# Editing an antibody Fv against an XRE family transcriptional regulator

The target is an XRE family transcriptional regulator from Comamonadaceae, or possibly one domain of it.

Target sequence: MNLHDYLQLPDSLSVSELRIEIRAKSDAQIRQWEHGYAGRRPGLDYQVAIERATKGLVPVEEWGVGKWMRVADEGWPHAGGRPVWDSARIDAAEEV

Starting Fv, numbered sequentially along each chain: VH: QVQLQQSGAELVRAGSSVKMSCKASGYNSLLMEINWVKQRPGQGLEWIGYILLYTEGTSYNEKFKGKTTLTVDRSSSTAYMQLRSLTSEDAAVYFCARRIYYKGKLGRSALDSWGQGTTLTVSS VL: DIQMTQTTSSLSASLGDRVTISCRASQDIGNRLNWYQQKPDGTVKLLIYYTDELQSGVPSRFSGSGSGTDYSLTISNLEHEDIATYFCQQYLNDRFTFGGGTKLEIK

Predicted structure:
């Protein structure tokens, strides 16, 4: 689900709780990502932290970057494992 | 109100495997963490691990990694626990329990809904 | 692992009494402690979360206290329905551990 829909769940983290969990700079930064103001989205490290903090409900794929792969990581809140940025897939796309 | 209905009592031979179920109902949330807890006669409670219903992510107590496999059927809202290579040490009551996270109360969570338990007996 | 110790395994009391059940953690758990009740029929329910927060639907004669490593559950005005085993549980990390339990009986 997207970040906005997650934050509406009765049992989600609040904006301020999510900020603390992912060590974001401010609640306003979370709100900017929630609403996508000026096309803003979290950086890759924040995308991974949001996935972990939201128990996988807001996955890294939600942000539309398109180059994630997943590696086995026991205890990660997603069956596919922990997301890693696949620089090899970026390089392959650039070759075309 | 969340309800957890567990499968019935099991009598299984040592060395074989068993799979028990935990069906969740009465709550429409994608944030559903199902925890499993073991209770041997005269013993305390021992946490086995959890599975997330929607994302299917798992976490295990190290003691149970070689013993247990947690899975879900998302379409039926049912969590499963498989125990392999059964011994007399595995004879216990096994509970499933939902972990709730209290919104606006950072760092507060609990096992707020418990299944009725599944009794496992292991025969030699 | 964080070890949780309930040194009293069994406790006898009379109806109307005030009883206190103790729980000790092997390290500071920052009030991340829950209390559960297991009735004689085996059913388990949450009583107290985060040291002293009363779960919805639990009678106010149940209360929790403590900090650091030392925690307590108090039952005031003991009733027959309070015959049960009581467990503390830490959740400082994702690896939960439980106390050994304290069985409450009526004299």
């Amino acid at each position: 689900m997207n970040l906005h829909d997650y934050l509406q769940l009765p049992d989600s983290l609040s904006v301020s709780e999510l900020r603390i969990e992912i060590r974001a700079k401010s609640d306003a930064q979370i709100r900017q990502w929630e609403h996508g103001y000026a096309g803003r989205r979290p950086g890759l490290d924040y995308q991974v932290a949001i996935e972990r903090a939201t128990k996988g409900l807001v996955p890294v794929e939600e942000w539309g970057v398109g180059k994630w792969m997943r590696v086995a990581d026991e205890g990660w809140p997603h069956a596919g494992g922990r997301p890693v940025w696949d620089s090899a897939r970026i390089d392959a796309a650039e070759e075309v | 109100q969340v309800q957890l209905q567990q499968s019935g009592a099991e009598l299984v031979r040592a060395g074989s495997s068993v799979k028990m179920s935990c069906k969740a109902s009465g709550y429409n949330s994608l944030l559903m963490e199902i925890n499993w807890v073991k209770q041997r006669p005269g013993q305390g409670l021992e946490w086995i691990g959890y599975i997330l219903l929607y994302t299917e992510g798992t976490s295990y107590n190290e003691k149970f990694k070689g013993k247990t496999t947690l899975t879900v059927d998302r379409s039926s809202s049912t969590a499963y626990m498989q125990l392999r290579s059964l011994t007399s040490e595995d004879a216990a009551v096994y509970f499933c329990a939902r972990r709730i996270y209290y919104k606006g109360k950072l760092g507060r969570s609990a096992l707020d809904s418990w299944g009725q338990g599944t009794t496992l007996t292991v025969s030699s | 692992d964080i070890q949780m110790t309930q040194t009293t395994s069994s406790l006898s009391a009379s109806l109307g009494d005030r009883v206190t059940i103790s729980c000790r953690a092997s390290q500071d758990i920052g009030n991340r402690l829950n209390w559960y009740q297991q009735k004689p029929d085996g059913t388990v329910k949450l009583l107290i979360y985060y040291t002293d927060e009363l779960q919805s639907g639990v009678p106010s004669r149940f209360s929790g206290s403590g900090s650091g490593t030392d925690y307590s559950l108090t039952i005031s005005n003991l009733e027959h329905e309070d015959i049960a085993t009581y467990f503390c549980q830490q959740y400082l990390n994702d690896r939960f551990t439980f106390g050994g339990g304290t069985k409450l009986e009526i004299k």

Every structure and binding outcome here is computed rather than measured.

## CDR-H2 and CDR-H1

The first candidate is heavy-chain T55I. Thr55 rests against target Gly56, hydrogen-bonds to the Pro77 backbone and pairs backbone to backbone with Ala79. Following T55I, the binder is predicted to bind far more weakly. No reliable pose emerges, plausibly because isoleucine lacks the hydroxyl that bonds to this target loop.

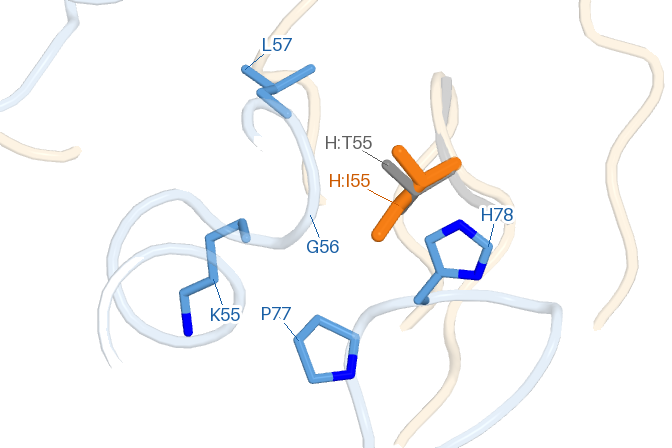
Heavy-chain T55I near target Gly56, Pro77 and His78, with the old side chain gray, the new one orange and target residues blue. Dashes in these pictures mark polar contacts in a single prediction; the text counts only contacts that most of the models share.

Heavy-chain S59P replaces a serine that grazes target Glu74 and Gly75. Predicted binding is diminished. Heavy-chain Thr58 loses its backbone hydrogen bond to target Gly75, and heavy-chain Leu31 trades target Lys55 for Tyr6, Leu9 and Ser12. Proline's rigid ring may distort the strand.

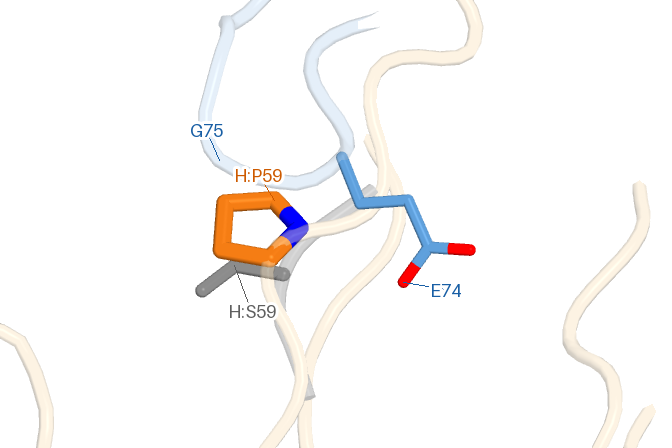
Heavy-chain S59P beside target Glu74 and Gly75.

Heavy-chain S29T and L30F come together. Ser29 hydrogen-bonds to target Asp11, and Leu30 lies against target Met1. The pair is flagged as a possible no-op for predicted affinity. Phe30 also reaches target Leu9 and Leu57, but Thr29 makes no lasting contact, so gains and losses may cancel. The starting design remains the running best.

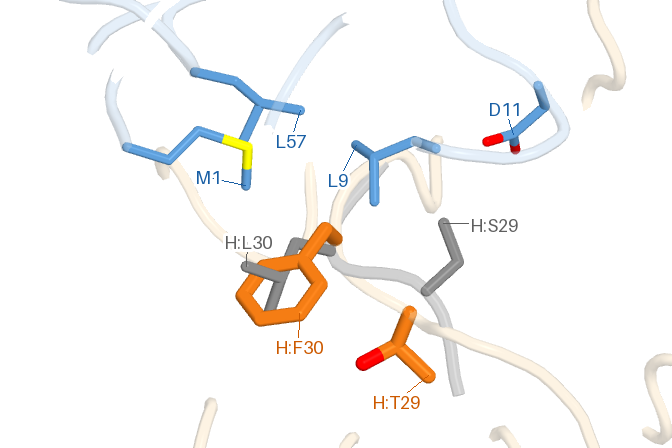
Heavy-chain S29T and L30F with target Met1, Leu9, Asp11 and Leu57.

## CDR-H3 and its neighboring loops

Heavy-chain L106F changes a leucine that sits against target Glu17 and Ile20 and bonds through its backbone to Glu17. With this edit, the binder is predicted to bind more strongly, and it becomes the running best. Phe106 keeps those contacts and adds target Ser16, suggesting that the broad ring covers more of this helix.

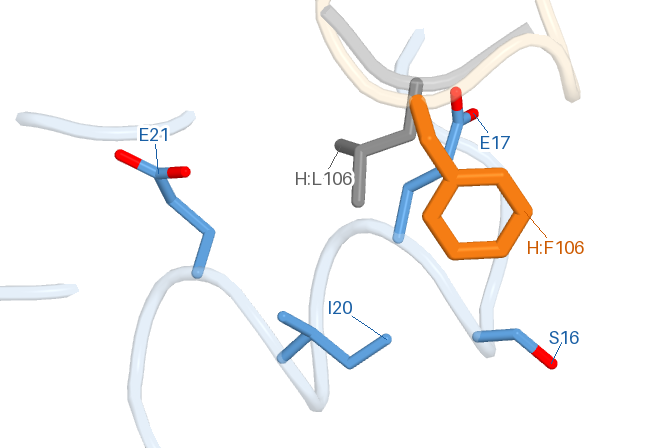
Heavy-chain L106F against target Ser16, Glu17, Ile20 and Glu21.

The next candidate pairs heavy-chain S59G and G104S. Ser59 brushes target Gly75, and the Gly104 backbone hydrogen-bonds to target Glu17. Modelled binding is greatly diminished. Both contacts survive, and heavy-chain Tyr50 gains a bond to the target Gly75 backbone, so contacts do not explain the loss. Adding or removing a glycine could alter either loop's preferred shape.

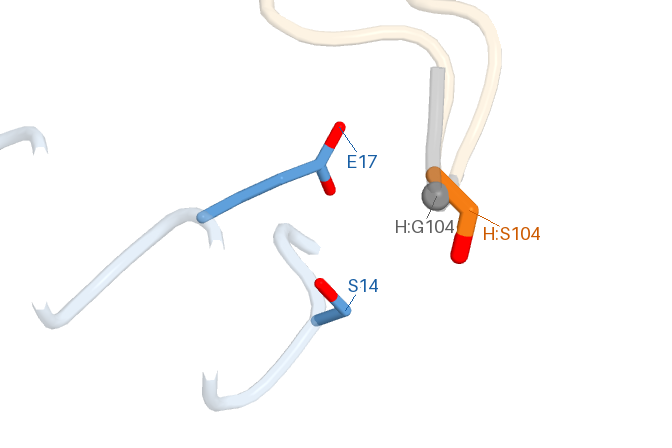
Heavy-chain G104S near target Ser14 and Glu17.

Heavy-chain L30Y and T58I follow. In the running best, Leu30 contacts target Met1 and Leu57, while Thr58 skims target Gly75 and Trp76. Predicted affinity is about unchanged, and neither edit is kept. Tyr30 adds target Leu9, and Ile58 forms a backbone hydrogen bond with target Gly75. Again, a ring at position 30 adds contact without an evident benefit.

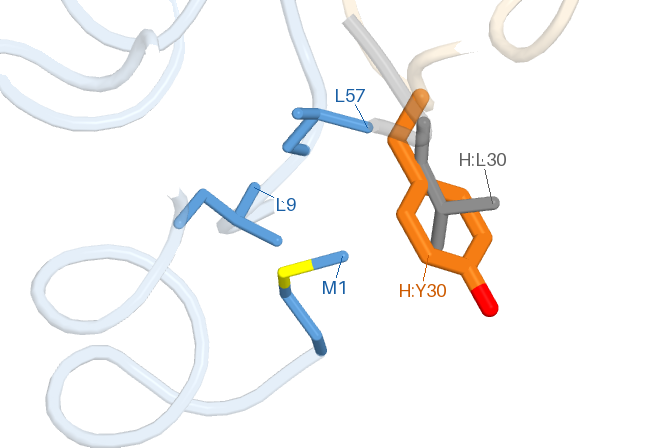
Heavy-chain L30Y with target Met1, Leu9 and Leu57.

Heavy-chain L30R, G57F and Y101D arrive together. Leu30 rests on target Met1 and Leu57, Gly57 lies lightly along target Trp76 to Ala79, and Tyr101 grazes target Asp11 and Lys55. This binder is expected to bind far more weakly. The complex has no dependable pose. Charge on a nonpolar patch, bulk replacing glycine, or an acid near target Asp11 could each contribute.

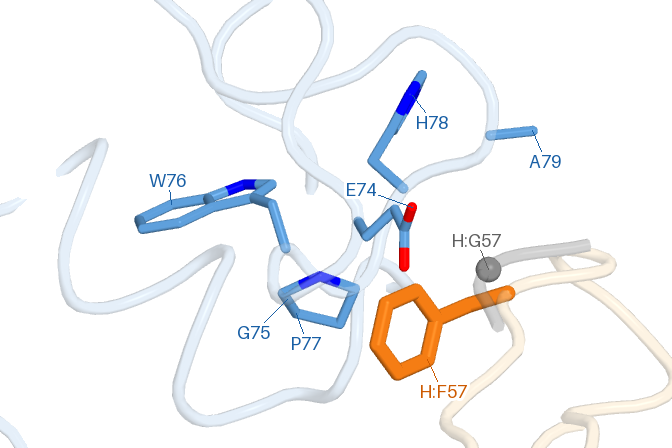
Heavy-chain G57F beside the target loop from Glu74 to Ala79.

## Around target Asp11 and Lys55

Heavy-chain L31T is paired with I100L. Leu31 contacts target Asp11, Lys55 and Leu57, whereas Ile100 has no consistent partner. Predicted binding is enhanced, and both edits join the running best. Thr31 keeps only target Leu57, while Leu100 now meets target Asp11. The two loops may share this surface more comfortably, though neither edit can be credited alone.

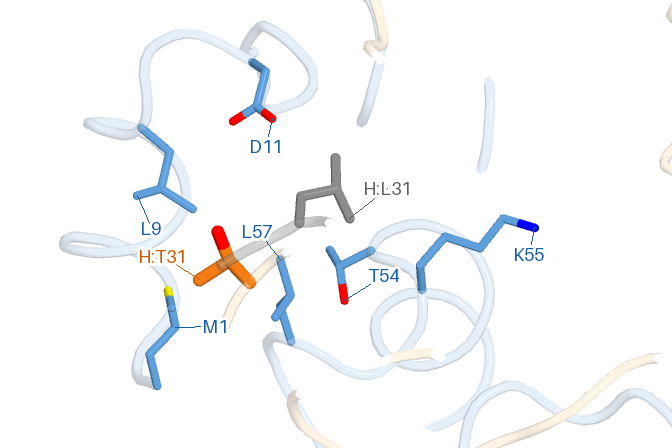
Heavy-chain L31T among target Met1, Leu9, Asp11, Lys55 and Leu57.

Heavy-chain Y101K replaces the tyrosine lightly touching target Asp11 and Lys55. The prediction flags a large affinity loss. Lys101 puts positive charge near target Lys55, and repulsion is a likely cause. Contacts also shift elsewhere: heavy-chain Ser29 and Thr31 gain hydrogen bonds to target Asp11, while heavy-chain Leu100 loses touch with it.

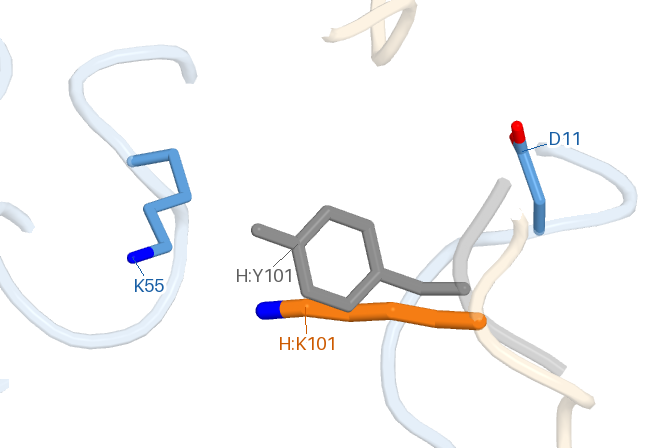
Heavy-chain Y101K near target Asp11 and Lys55.

Heavy-chain Y50E, T58L and K103M form one candidate. Tyr50 hydrogen-bonds to target Lys55, and Thr58 brushes target Gly75 and Trp76. Lys103 bonds to target Ser12 and the Leu7 and Leu9 backbones while lying against Pro10, Ser12 and Leu13. After these edits, modelled binding is far weaker. No convincing pose remains. Methionine cannot donate lysine's side-chain hydrogen bonds, although the other edits may also matter.

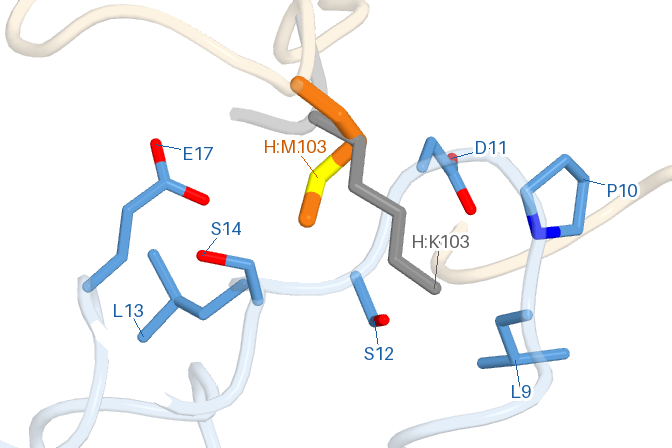
Heavy-chain K103M, laid onto the earlier design's pose, with target Leu9 to Ser14 and Glu17.

Heavy-chain Y27K, T58A and Y102W come next. Tyr27 rests on target Pro10, Thr58 skims target Gly75 and Trp76, and Tyr102 grazes target Glu17. Computed binding is enhanced, and all three enter the running best. The new residues themselves touch little, but heavy-chain Thr31 gains target Leu9 and heavy-chain Tyr101 hydrogen-bonds to target Lys55. The benefit may therefore be indirect, through loop positioning.

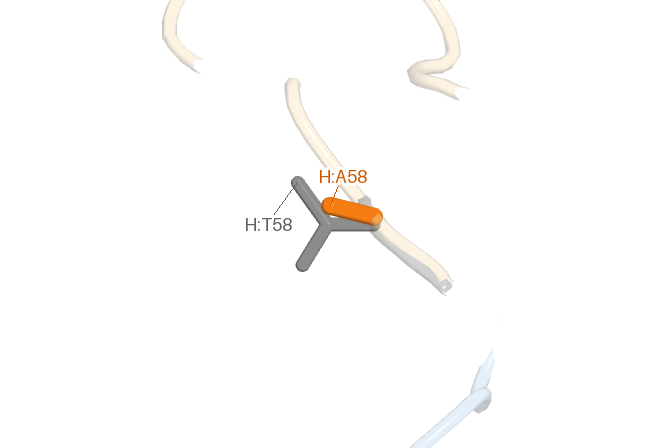
Heavy-chain T58A, with no target residue close enough to be drawn.

Heavy-chain L100N changes the leucine resting against target Asp11. The flag is a large predicted affinity loss. Asn100 only brushes that residue, and three other heavy-chain contacts disappear: Asn28 with target Leu9, Tyr101 with target Lys55, and Phe106 with target Ser16. A nonpolar side chain here may help brace CDR-H3.

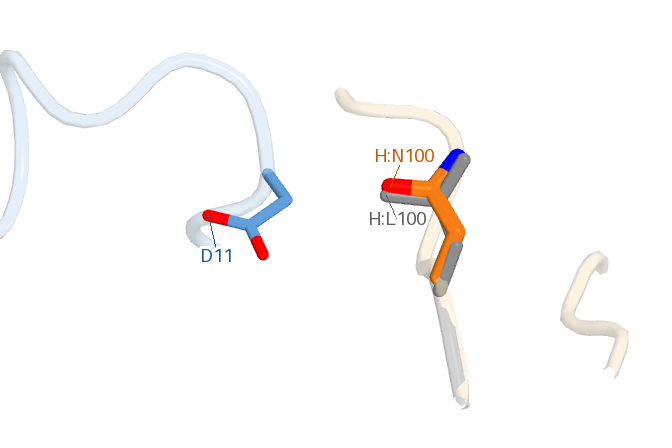
Heavy-chain L100N beside target Asp11.

Heavy-chain E33D and L52K both change neighbors of target Lys55. Glu33 forms a salt bridge with it, and Leu52 lies against it and target Pro77. Following these edits, the binder is predicted to bind far more weakly. Its placement becomes uncertain. The shorter aspartate may fall short of the salt bridge, and the new lysine may repel the target's.

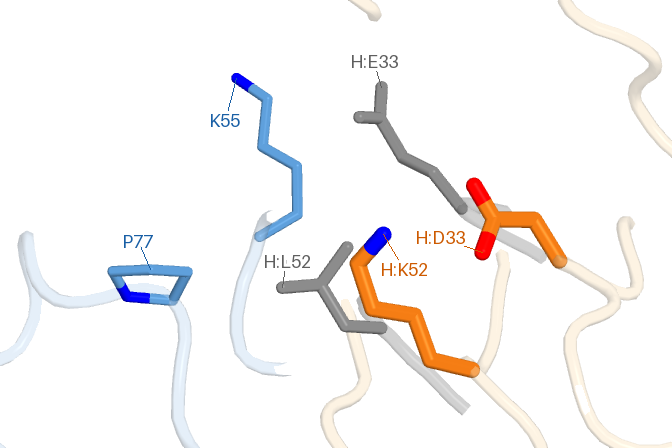
Heavy-chain E33D and L52K with target Lys55 and Pro77.

## The CDR-H3 tip and target Leu7 to Ile20

Heavy-chain A58L, K103Y and F106M are combined. Ala58 grazes target Gly75, Lys103 makes its three hydrogen bonds and now also reaches target Ser14, and Phe106 covers target Ser16, Glu17 and Ile20. Predicted binding is sharply diminished. No trustworthy pose is found. Tyrosine probably cannot reproduce lysine's bonding, and methionine gives up the ring, but their effects cannot be separated from A58L.

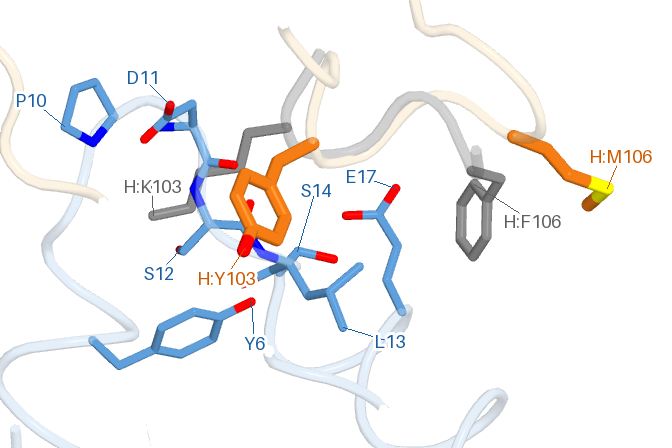
Heavy-chain K103Y and F106M, laid onto the earlier design's pose, with target Tyr6, Pro10 to Ser14 and Glu17.

Heavy-chain Y54A accompanies K103D. Tyr54 bonds to the target Met1 backbone and contacts Leu57, while Lys103 engages the target stretch from Leu7 to Ser14. The pair is flagged for a large loss in modelled affinity. The binder finds no settled position. Alanine removes both ring and hydroxyl, and aspartate would likely face backbone oxygens with a negative charge.

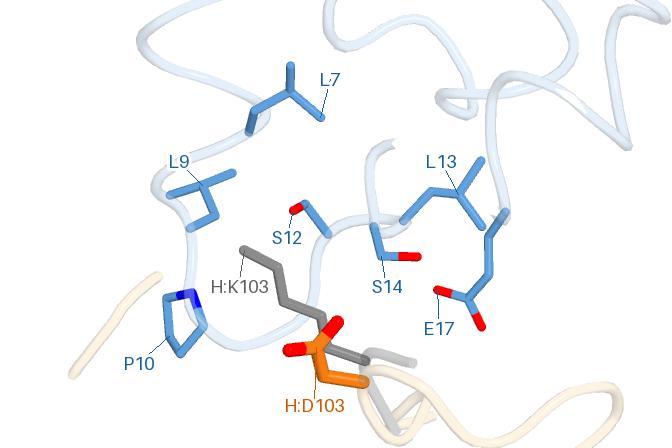
Heavy-chain K103D, laid onto the earlier design's pose, with target Leu7, Leu9, Pro10 and Ser12 to Ser14.

Heavy-chain R99E is paired with F106H. Arg99 sits near the like-charged target Lys55, and Phe106 lies on target Ser16, Glu17 and Ile20. This binder is expected to bind far more weakly. There is no reliable pose, even though the charge reversal looks attractive. Arg99 may support the loop, or polar histidine may suit target Ile20 poorly.

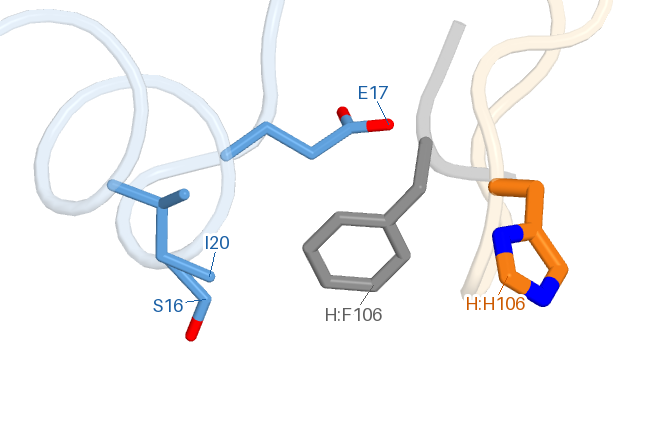
Heavy-chain F106H, laid onto the earlier design's pose, with target Ser16, Glu17 and Ile20.

## What this target wants from a binder

The overall best carries heavy-chain Y27K, L31T, T58A, I100L, Y102W and L106F, with the light chain unchanged. It is predicted to bind far more strongly than the start, with a confidently modelled interface.

Final sequence: VH: QVQLQQSGAELVRAGSSVKMSCKASGKNSLTMEINWVKQRPGQGLEWIGYILLYTEGASYNEKFKGKTTLTVDRSSSTAYMQLRSLTSEDAAVYFCARRLYWKGKFGRSALDSWGQGTTLTVSS VL: DIQMTQTTSSLSASLGDRVTISCRASQDIGNRLNWYQQKPDGTVKLLIYYTDELQSGVPSRFSGSGSGTDYSLTISNLEHEDIATYFCQQYLNDRFTFGGGTKLEIK

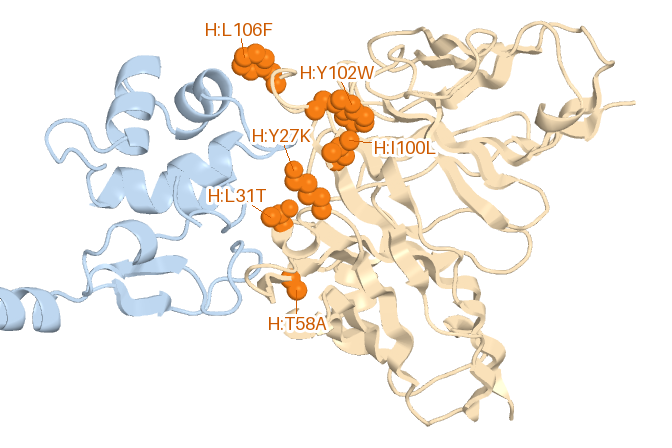
The whole final complex, with the target pale blue, the binder pale orange and side chains that differ from the start as orange spheres.

The predictions favor an interface carried by the heavy chain. Single edits give the clearest guidance: a nonpolar ring at heavy-chain 106 against the target helix, a small hydroxyl-bearing residue at 55 for the target Pro77 backbone, leucine over asparagine at 100, and tyrosine over lysine at 101.

The modelled contacts also favor heavy-chain Lys103 as a long hydrogen-bond donor to target Leu7, Leu9 and Ser12. All its replacements fare poorly, though always alongside other edits. The heavy-chain backbone at 104 to 106 holds target Glu17. Around target Lys55, the favored heavy-chain arrangement keeps acidic Glu33, nonpolar Leu52 and the existing Arg99, with Thr31 and Tyr54 covering target Leu57. Heavy-chain Lys65 adds a salt bridge to target Glu74.

The predictions disfavor new positive charge near target Lys55, proline at heavy-chain 59, and edits that strip hydrogen-bonding groups from heavy-chain 55 or 103. Aromatic rings at heavy-chain 30, tried only with other edits, add contact but no clear predicted affinity.